User: What chemical problem does this site on the macro domain-containing protein from Vagococcus pose?

Target: MIIEKQGNLLYQDCDIMIHQANCFAKMGAGIAAQLKARYPEVLVADRKFHIPIGSPKRLGEFSKCETRSSQVIYNLYGQYNYGRGKQTDYSAFMNSLKKIFRDINKSGLNNKKIGMPHLIGCGLAGGDWKIVKRIIEVEALKANLTIHIFSL

Starting binder: RRRRDRDDDDEDEEDDALLAALSKAMAAGGRNSPEYQALLARNAGGKGSLAERLDRRLRRVARRR

Backbone model:
Amino acid sequence: MIIEKQGNLLYQDCDIMIHQANCFAKMGAGIAAQLKARYPEVLVADRKFHIPIGSPKRLGEFSKCETRSSQVIYNLYGQYNYGRGKQTDYSAFMNSLKKIFRDINKSGLNNKKIGMPHLIGCGLAGGDWKIVKRIIEVEALKANLTIHIFSL
Amino acid sequence: RRRRDRDDDDEDEEDDALLAALSKAMAAGGRNSPEYQALLARNAGGKGSLAERLDRRLRRVARRR
């Protein structure tokens, strides 16, 4: 199930935050840069992930960190490169999301507040929100999770 | 397994194949390329566009719960 709200994801008291990352551990723009600035642990997890930086094998996978305030942030590997347009891989996005939702349920976090940014994978990465939103809706329903989508 | 469930599994596989093709077209030419736009608009077998297929997939998941 998806609930759409206005607000900045970072200030909504989410227990769990999910954002799309590239495979090069570059958090230089958009929500990724904001998450890194507020929670540097997110970049540390991205850089220390067991699949090497720059490997396309990161596609369809995820890494995660726990913040000092016990929030969990997921790096969703739904794009290979960084840069404008042509980056989002919908199959990789879907596969990463399935694995993240499985991890949330396995970790007993299924009743926690889960936040994602509106237009995840769509702004700088070039994906189509209609497609990405449907993928999120399908996977959240399959996993029996409620996902909060935050628009600025 | 019932025939309905097998038919639903086949449609899910087709949808996943279309998503993979769309991702490949994205990488090759972006959202505005003829290949990408053709995949979005494709009404294969009368089952609708990719957006309509994903909406129907959501309904199948809701029905199985």
């Amino acid at each position: 199930m998806i609930i759409e709200k206005q607000g900045n994801l970072l200030y909504q008291d989410c227990d769990i935050m999910i954002h799309q990352a590239n495979c090069f551990a570059k958090m230089g723009a958009g929500i990724a840069a904001q998450l890194k600035a507020r929670y540097p642990e997110v970049l540390v997890a991205d850089r220390k992930f067991h699949i090497p930086i720059g490997s396309p094998k990161r596609l369809g996978e995820f890494s995660k960190c726990e913040t000092r305030s016990s929030q969990v942030i997921y790096n969703l590997y739904g794009q290979y490169n960084y840069g404008r347009g042509k980056q989002t891989d919908y199959s990789a996005f879907m596969n990463s999301l399935k694995k993240i939702f499985r991890d949330i349920n396995k970790s007993g976090l299924n009743n926690k507040k889960i936040g994602m940014p509106h237009l995840i994978g769509c702004g700088l990465a070039g994906g189509d929100w209609k497609i990405v939103k449907r993928i999120i809706e399908v996977e959240a329903l399959k996993a029996n999770l409620t996902i909060h989508i935050f628009s600025l | 397994r019932r025939r309905r469930d097998r038919d639903d599994d086949d449609e899910d596989e087709e949808d996943d194949a279309l998503l993979a093709a769309l991702s490949k077209a994205m990488a090759a030419g972006g959202r505005n390329s003829p290949e990408y736009q053709a995949l979005l608009a494709r009404n294969a077998g009368g089952k609708g566009s990719l957006a309509e297929r994903l909406d129907r997939r959501l309904r199948r998941v809701a029905r199985r719960r």

Model: The site mixes greasy side chains with charged ones, so a binder must cover hydrocarbon without stranding charges. The starting helical minibinder lays its first helix by target Y90 and its third along target I131, R134, V138 and L141. All structures and binding effects here are model predictions, and experiments might disagree.

User: The first step is D16→H/Y36→F. Binder D16 grazes target S91 and M94, while Y36 rests against target Y90 and hydrogen-bonds to it. What happens?

Model: The pair is predicted to diminish binding sharply, and no reliable pose emerges. Phenylalanine lacks the hydroxyl for that bond, a plausible cost, though H16 could also be responsible. The starting design remains the template for further substitutions.

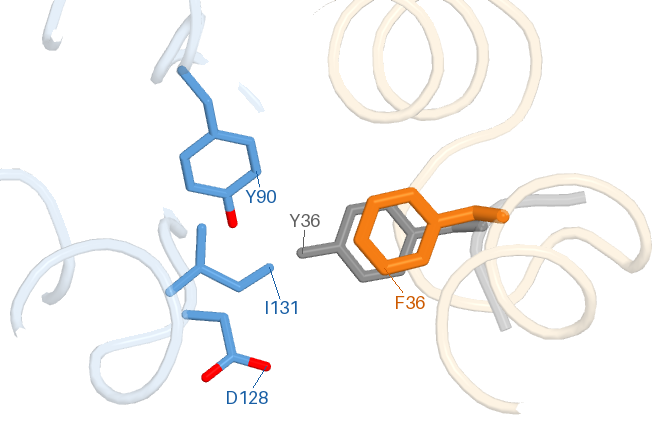
Y36→F near target Y90, D128 and I131, with the old side chain gray, the new one orange and target residues blue. Throughout, dashed lines are the polar contacts of just the one model drawn; the description keeps to bonds found in a majority of the models.

User: What about A51→L, where the alanine in the third helix makes no lasting contact?

Model: By the model, this variant is more likely to bind, and it becomes the template. L51 reaches target K130 and I131, probably burying isoleucine surface and the lysine's hydrocarbon stem beyond alanine's reach.

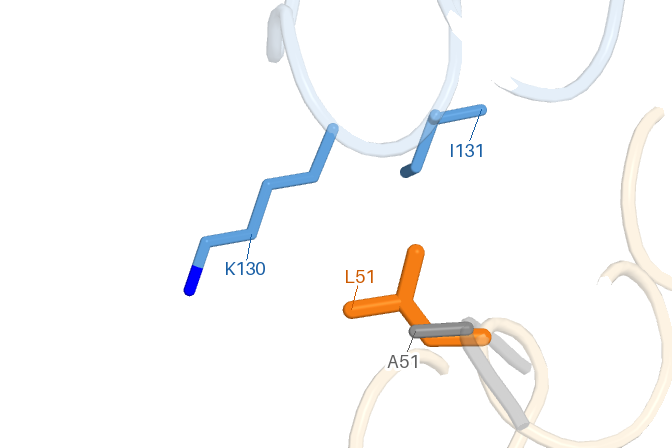
A51→L beside target K130 and I131.

User: And L19→W/L54→E? Binder L19 touches target Y90 and I135, and L54 lies against target R134.

Model: The model makes binding far less likely and cannot place the binder with confidence. Tryptophan may be too bulky, or glutamate a poor replacement for leucine's nonpolar contact, but the effects cannot be separated.

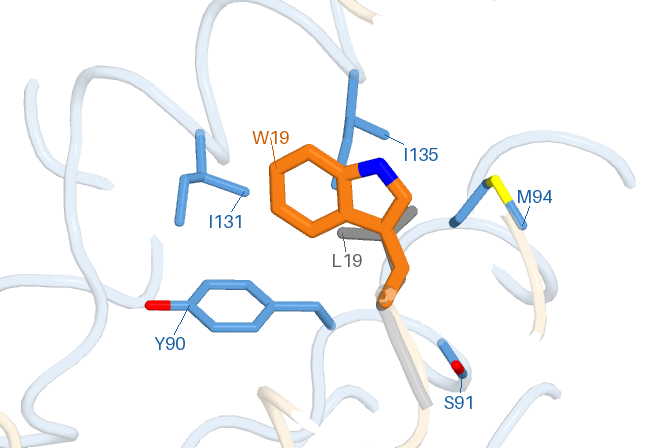
L19→W laid onto the earlier pose, near target Y90, M94 and I135.

User: Binder L40, in the second helix, only brushes target D128 and I131. How does L40→Y fare?

Model: It is predicted to diminish binding greatly. No dependable pose is available to explain why, and the template keeps leucine.

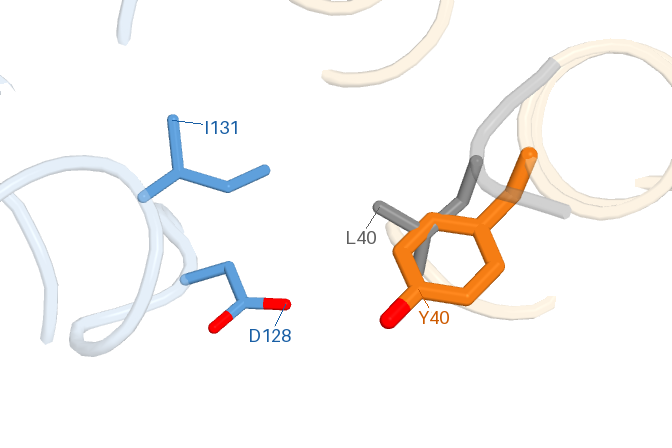
L40→Y laid onto the earlier pose, near target D128 and I131.

User: What does G29→P do? This loop glycine just grazes target K86.

Model: The variant is much less likely to bind, by the model. P29 has no lasting contact and the pose shifts: binder L19, A20 and L22 lose target I135, S91 and Y90, respectively, despite some new contacts elsewhere. Proline may forbid a backbone turn that glycine allows.

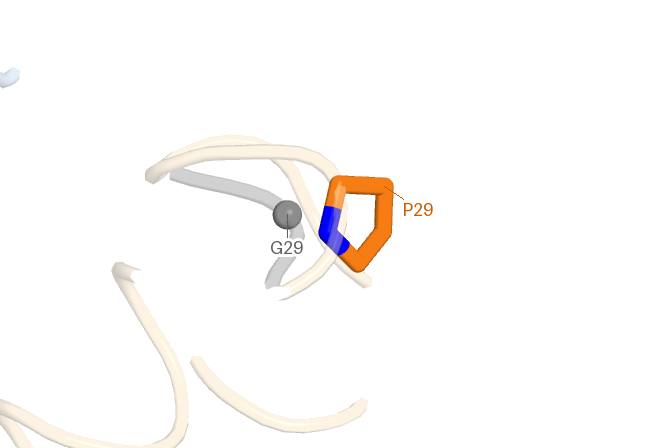
G29→P with the old binder laid onto the new pose and no target residue close enough to draw.

User: Binder D55 forms a salt bridge with target R134. What comes of D55→E?

Model: This substitution is predicted to diminish binding severely. In a different pose, E55 touches target V138 and pairs with target K142 instead. The charge is unchanged, so aspartate's shorter reach may be what suits the original arrangement.

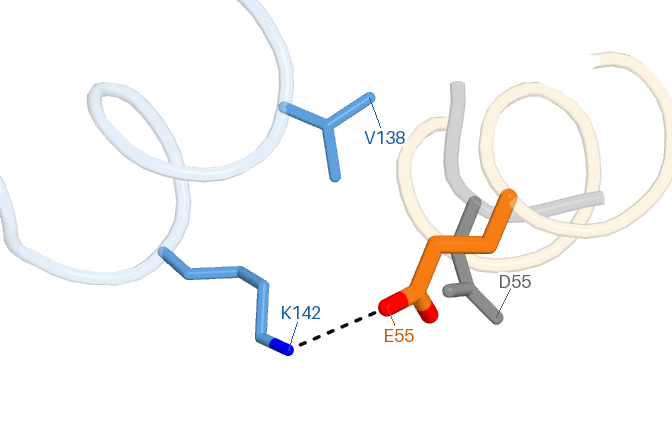
D55→E near target V138 and K142, with the old binder laid onto the new pose.

User: How about A20→Y/R65→L? Binder A20 makes a backbone hydrogen bond to target S91, while R65 touches target L141 and hydrogen-bonds to target N144.

Model: By the model, binding becomes far less likely. Y20 keeps the backbone bond, and L65 keeps L141 but loses N144. Binder L19 leaves target I135 as M26 meets target G126 and G127. The large ring may nudge the first helix, though neither substitution is isolated.

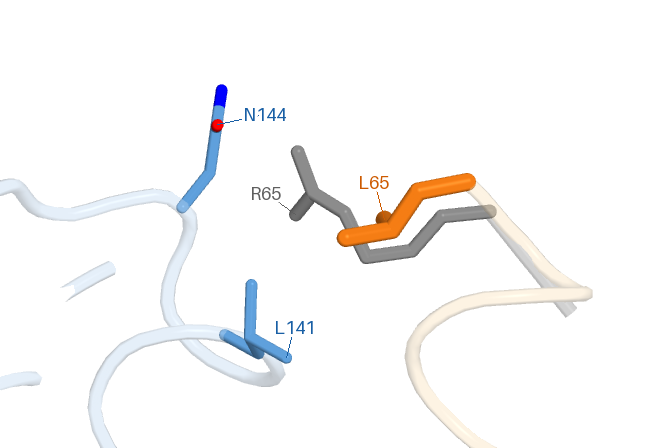
R65→L beside target L141 and N144.

User: Next is N32→K/L40→Y. Binder N32 is a loop residue without a lasting contact, and L40 skims target D128 and I131.

Model: Together they are predicted to boost binding, and both enter the template. Y40 settles against target I131 and binder L58 gains target L141, while L19 loses target Y90. The ring plausibly covers more of I131, yet it fares badly without K32. The lysine has no lasting target contact, so the contacts do not explain its apparent help.

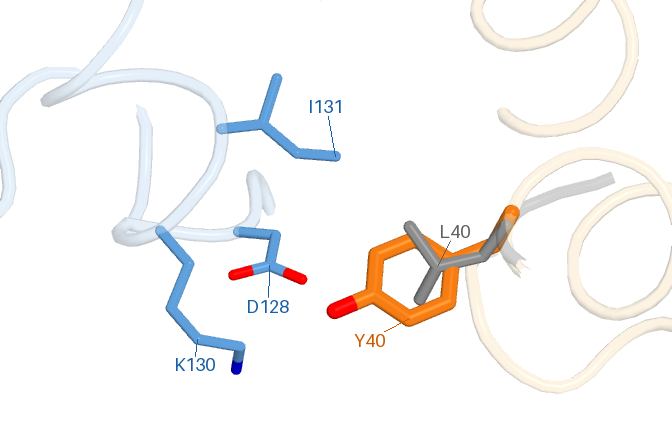
L40→Y near target D128, K130 and I131.

User: Binder M26 lies against target K86 and Y90. What is the effect of M26→L?

Model: The model rates it less likely to bind. L26 keeps Y90 but trades K86 for target Q87 and T88. Binder L19 regains Y90, while S23 loses hydrogen bonds to target D89 and the S91 backbone. Flexible, unbranched methionine probably fits without disturbing that serine.

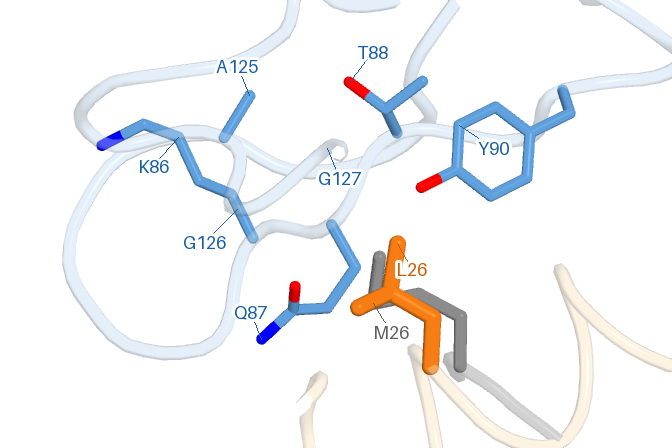
M26→L among target K86, Q87, T88 and Y90.

User: What of L51→I/R57→K? Binder L51 now contacts target K130, I131 and R134. R57 touches target V138, near the like charges of target K98 and K142.

Model: The combination is predicted to diminish binding greatly, so the template stands. I51 keeps the same partners, K57 stays by V138 and K142, and binder R65 loses its bond to target N144. These small differences hardly explain the loss, although isoleucine's branching near the backbone may suit the helix less well.

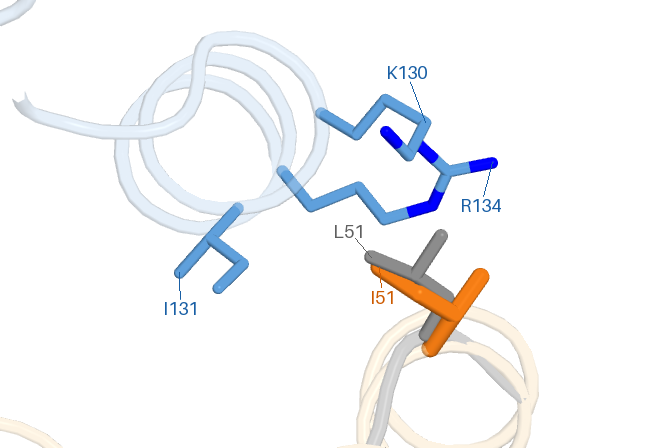
L51→I against target K130, I131 and R134.

User: And L51→T alone, replacing the leucine that meets those same target residues?

Model: Binding is less likely, by the model. T51 merely grazes target K130, although binder L54 picks up target I131. Threonine is probably too short and polar to cover this patch.

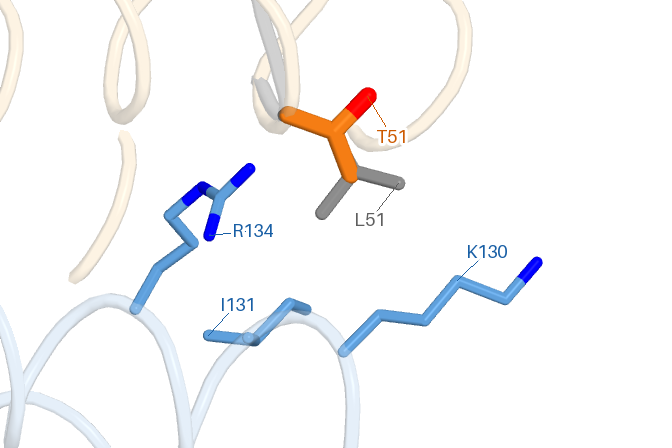
L51→T near target K130, I131 and R134.

User: Neither binder R6 nor D9 holds a contact with the target. What does R6→E/D9→E do?

Model: Predicted binding is essentially unchanged, and the pair is not kept. Neither glutamate engages the target, which may be why even a charge reversal matters little here.

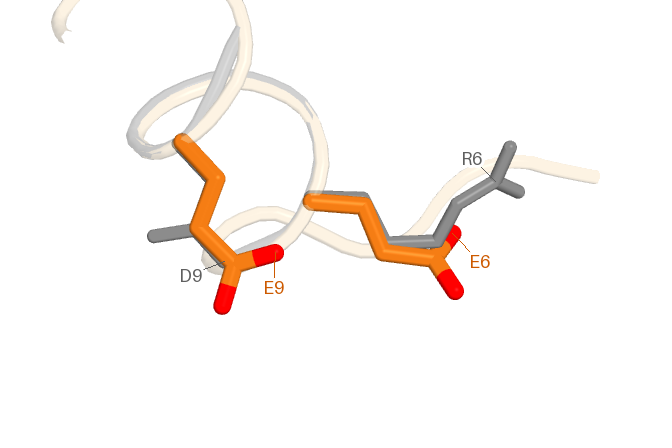
R6→E/D9→E, with no target residue close enough to draw.

User: Consider L19→V/L22→R. Binder L19 now sits against target M94 and I135, and L22 against target Y90.

Model: The model finds this variant far less likely to bind and gives no trustworthy pose. Valine shortens one hydrophobic contact while arginine brings charge to another, and either could be costly.

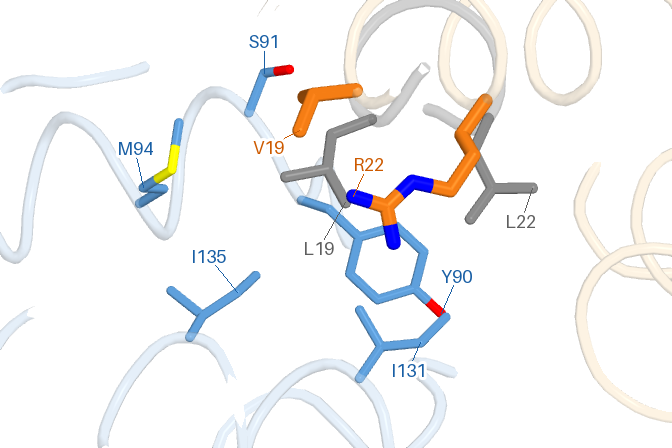
L19→V/L22→R laid onto the earlier pose, near target Y90, M94 and I135.

User: Binder G30, in the loop, makes only glancing contact with target K86. What about G30→W?

Model: It is predicted to diminish binding drastically, leaving the placement uncertain. As at position 29, the loop may need glycine's backbone freedom, or it may lack room for the ring.

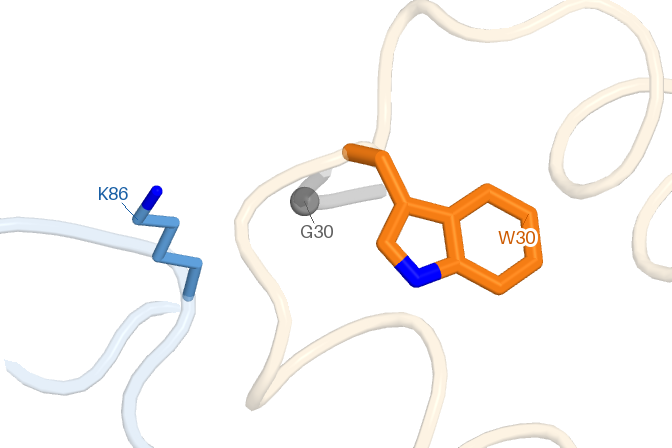
G30→W laid onto the earlier pose, near target K86.

User: How does R65→Q fare? The terminal arginine touches target L141 and N144, hydrogen-bonding to the latter.

Model: It is about as likely to bind as the template, by the model, and R65 stays. Q65 only brushes target L141 and K142, so the N144 bond appears dispensable. That casts suspicion on Y20 in the earlier A20→Y/R65→L pair, without settling the matter.

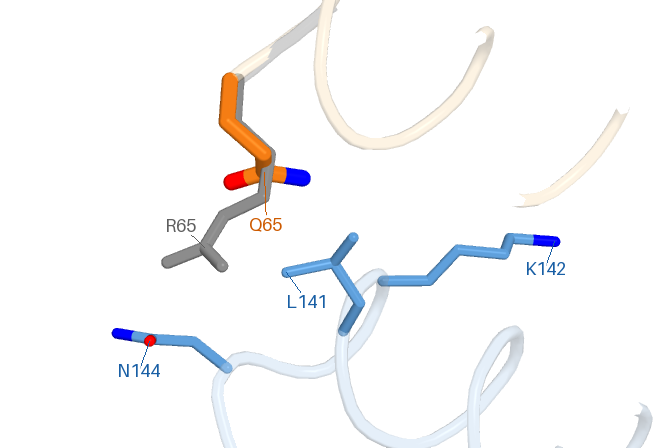
R65→Q near target L141, K142 and N144.

User: What happens with D55→L, where the aspartate both touches target R134 and pairs with its charge?

Model: This is predicted to diminish binding steeply. L55 still touches R134 but cannot form the salt bridge. Binder L51 loses R134, and S23 loses its bond to the target S91 backbone, though L19 regains target Y90. Nonpolar contact evidently cannot replace the charge pair.

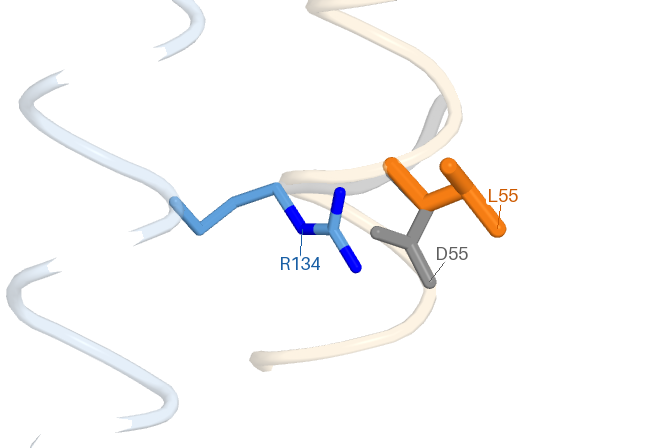
D55→L beside target R134.

User: And A28→E/D55→A? Binder A28 skims target K86, and D55 has its salt bridge to target R134.

Model: The variant is less likely to bind, by the model. E28 still only skims K86, A55 hardly reaches R134, and binder L51 again loses that arginine. The missing bridge fits the other results at position 55, though E28 may contribute.

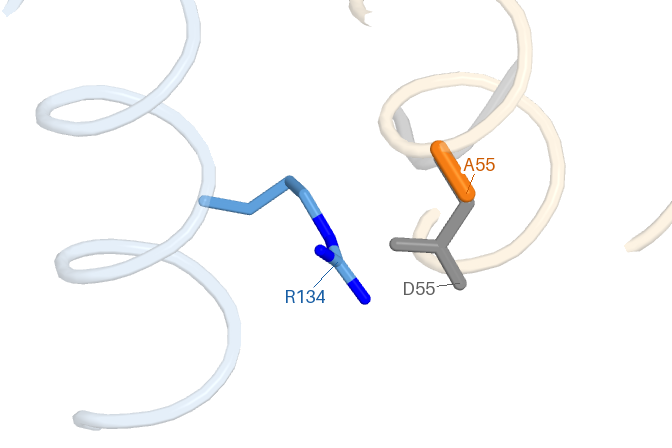
D55→A beside target R134.

User: What about L22→F/L54→N? Binder L22 rests on target Y90, and L54 on target R134.

Model: By the model, binding is much less likely. The binder adopts another pose, with F22 against target M1 and L141, while N54 hydrogen-bonds to R134 and touches target V138. Added bulk at 22 or polarity at 54 could each unsettle the original fit.

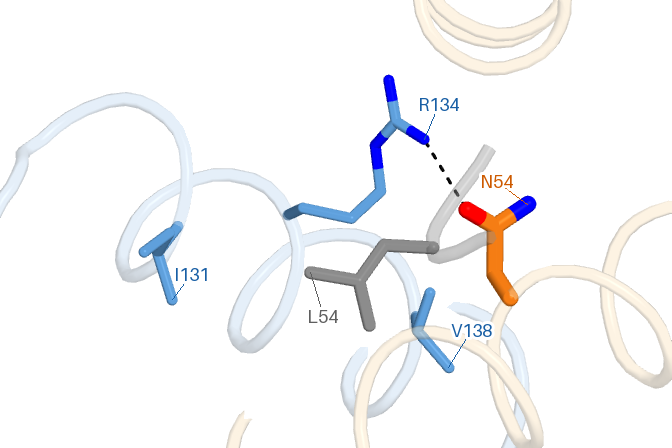
L54→N near target I131, R134 and V138.

User: Which design comes out best overall?

Model: The template carrying N32→K/L40→Y/A51→L. It is predicted to bind far better than the start, with a confidently modelled interface.

Final binder: RRRRDRDDDDEDEEDDALLAALSKAMAAGGRKSPEYQALYARNAGGKGSLLERLDRRLRRVARRR

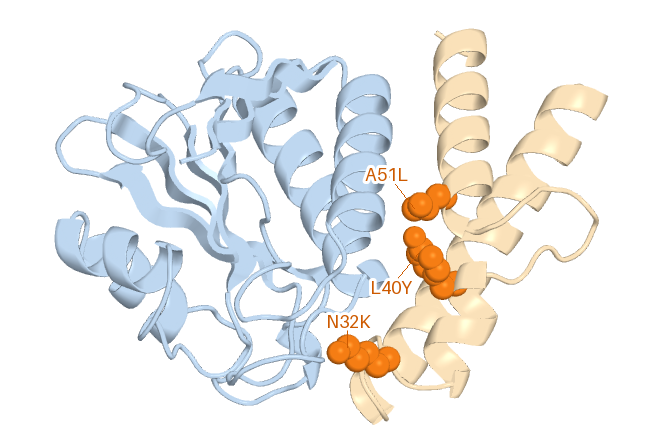
The final complex, with the target pale blue, the binder pale orange and side chains that differ from the start as orange spheres.

User: So what does this target want from a binder?

Model: The predictions favor nonpolar cover around target I131, supplied by binder L50, L51 and Y40, the tyrosine only in company with K32. They favor a short acidic side chain, D55, at target R134, with L54 alongside. Binder L58 and V61 continue the hydrophobic contact toward target L141.

Around target Y90, they favor flexible M26 and the hydrogen bonds of S23, with L22 and Y36 against the ring and L19 on target M94 and I135. Support for L19, L22, Y36 and L54 is less direct, since each changes only in a pair.

The predictions argue against proline at 29, bulk at 30, a short polar residue at 51, and lengthening or removing the acid at 55. Binder positions 6, 9 and 65 appear tolerant of the polar substitutions tried.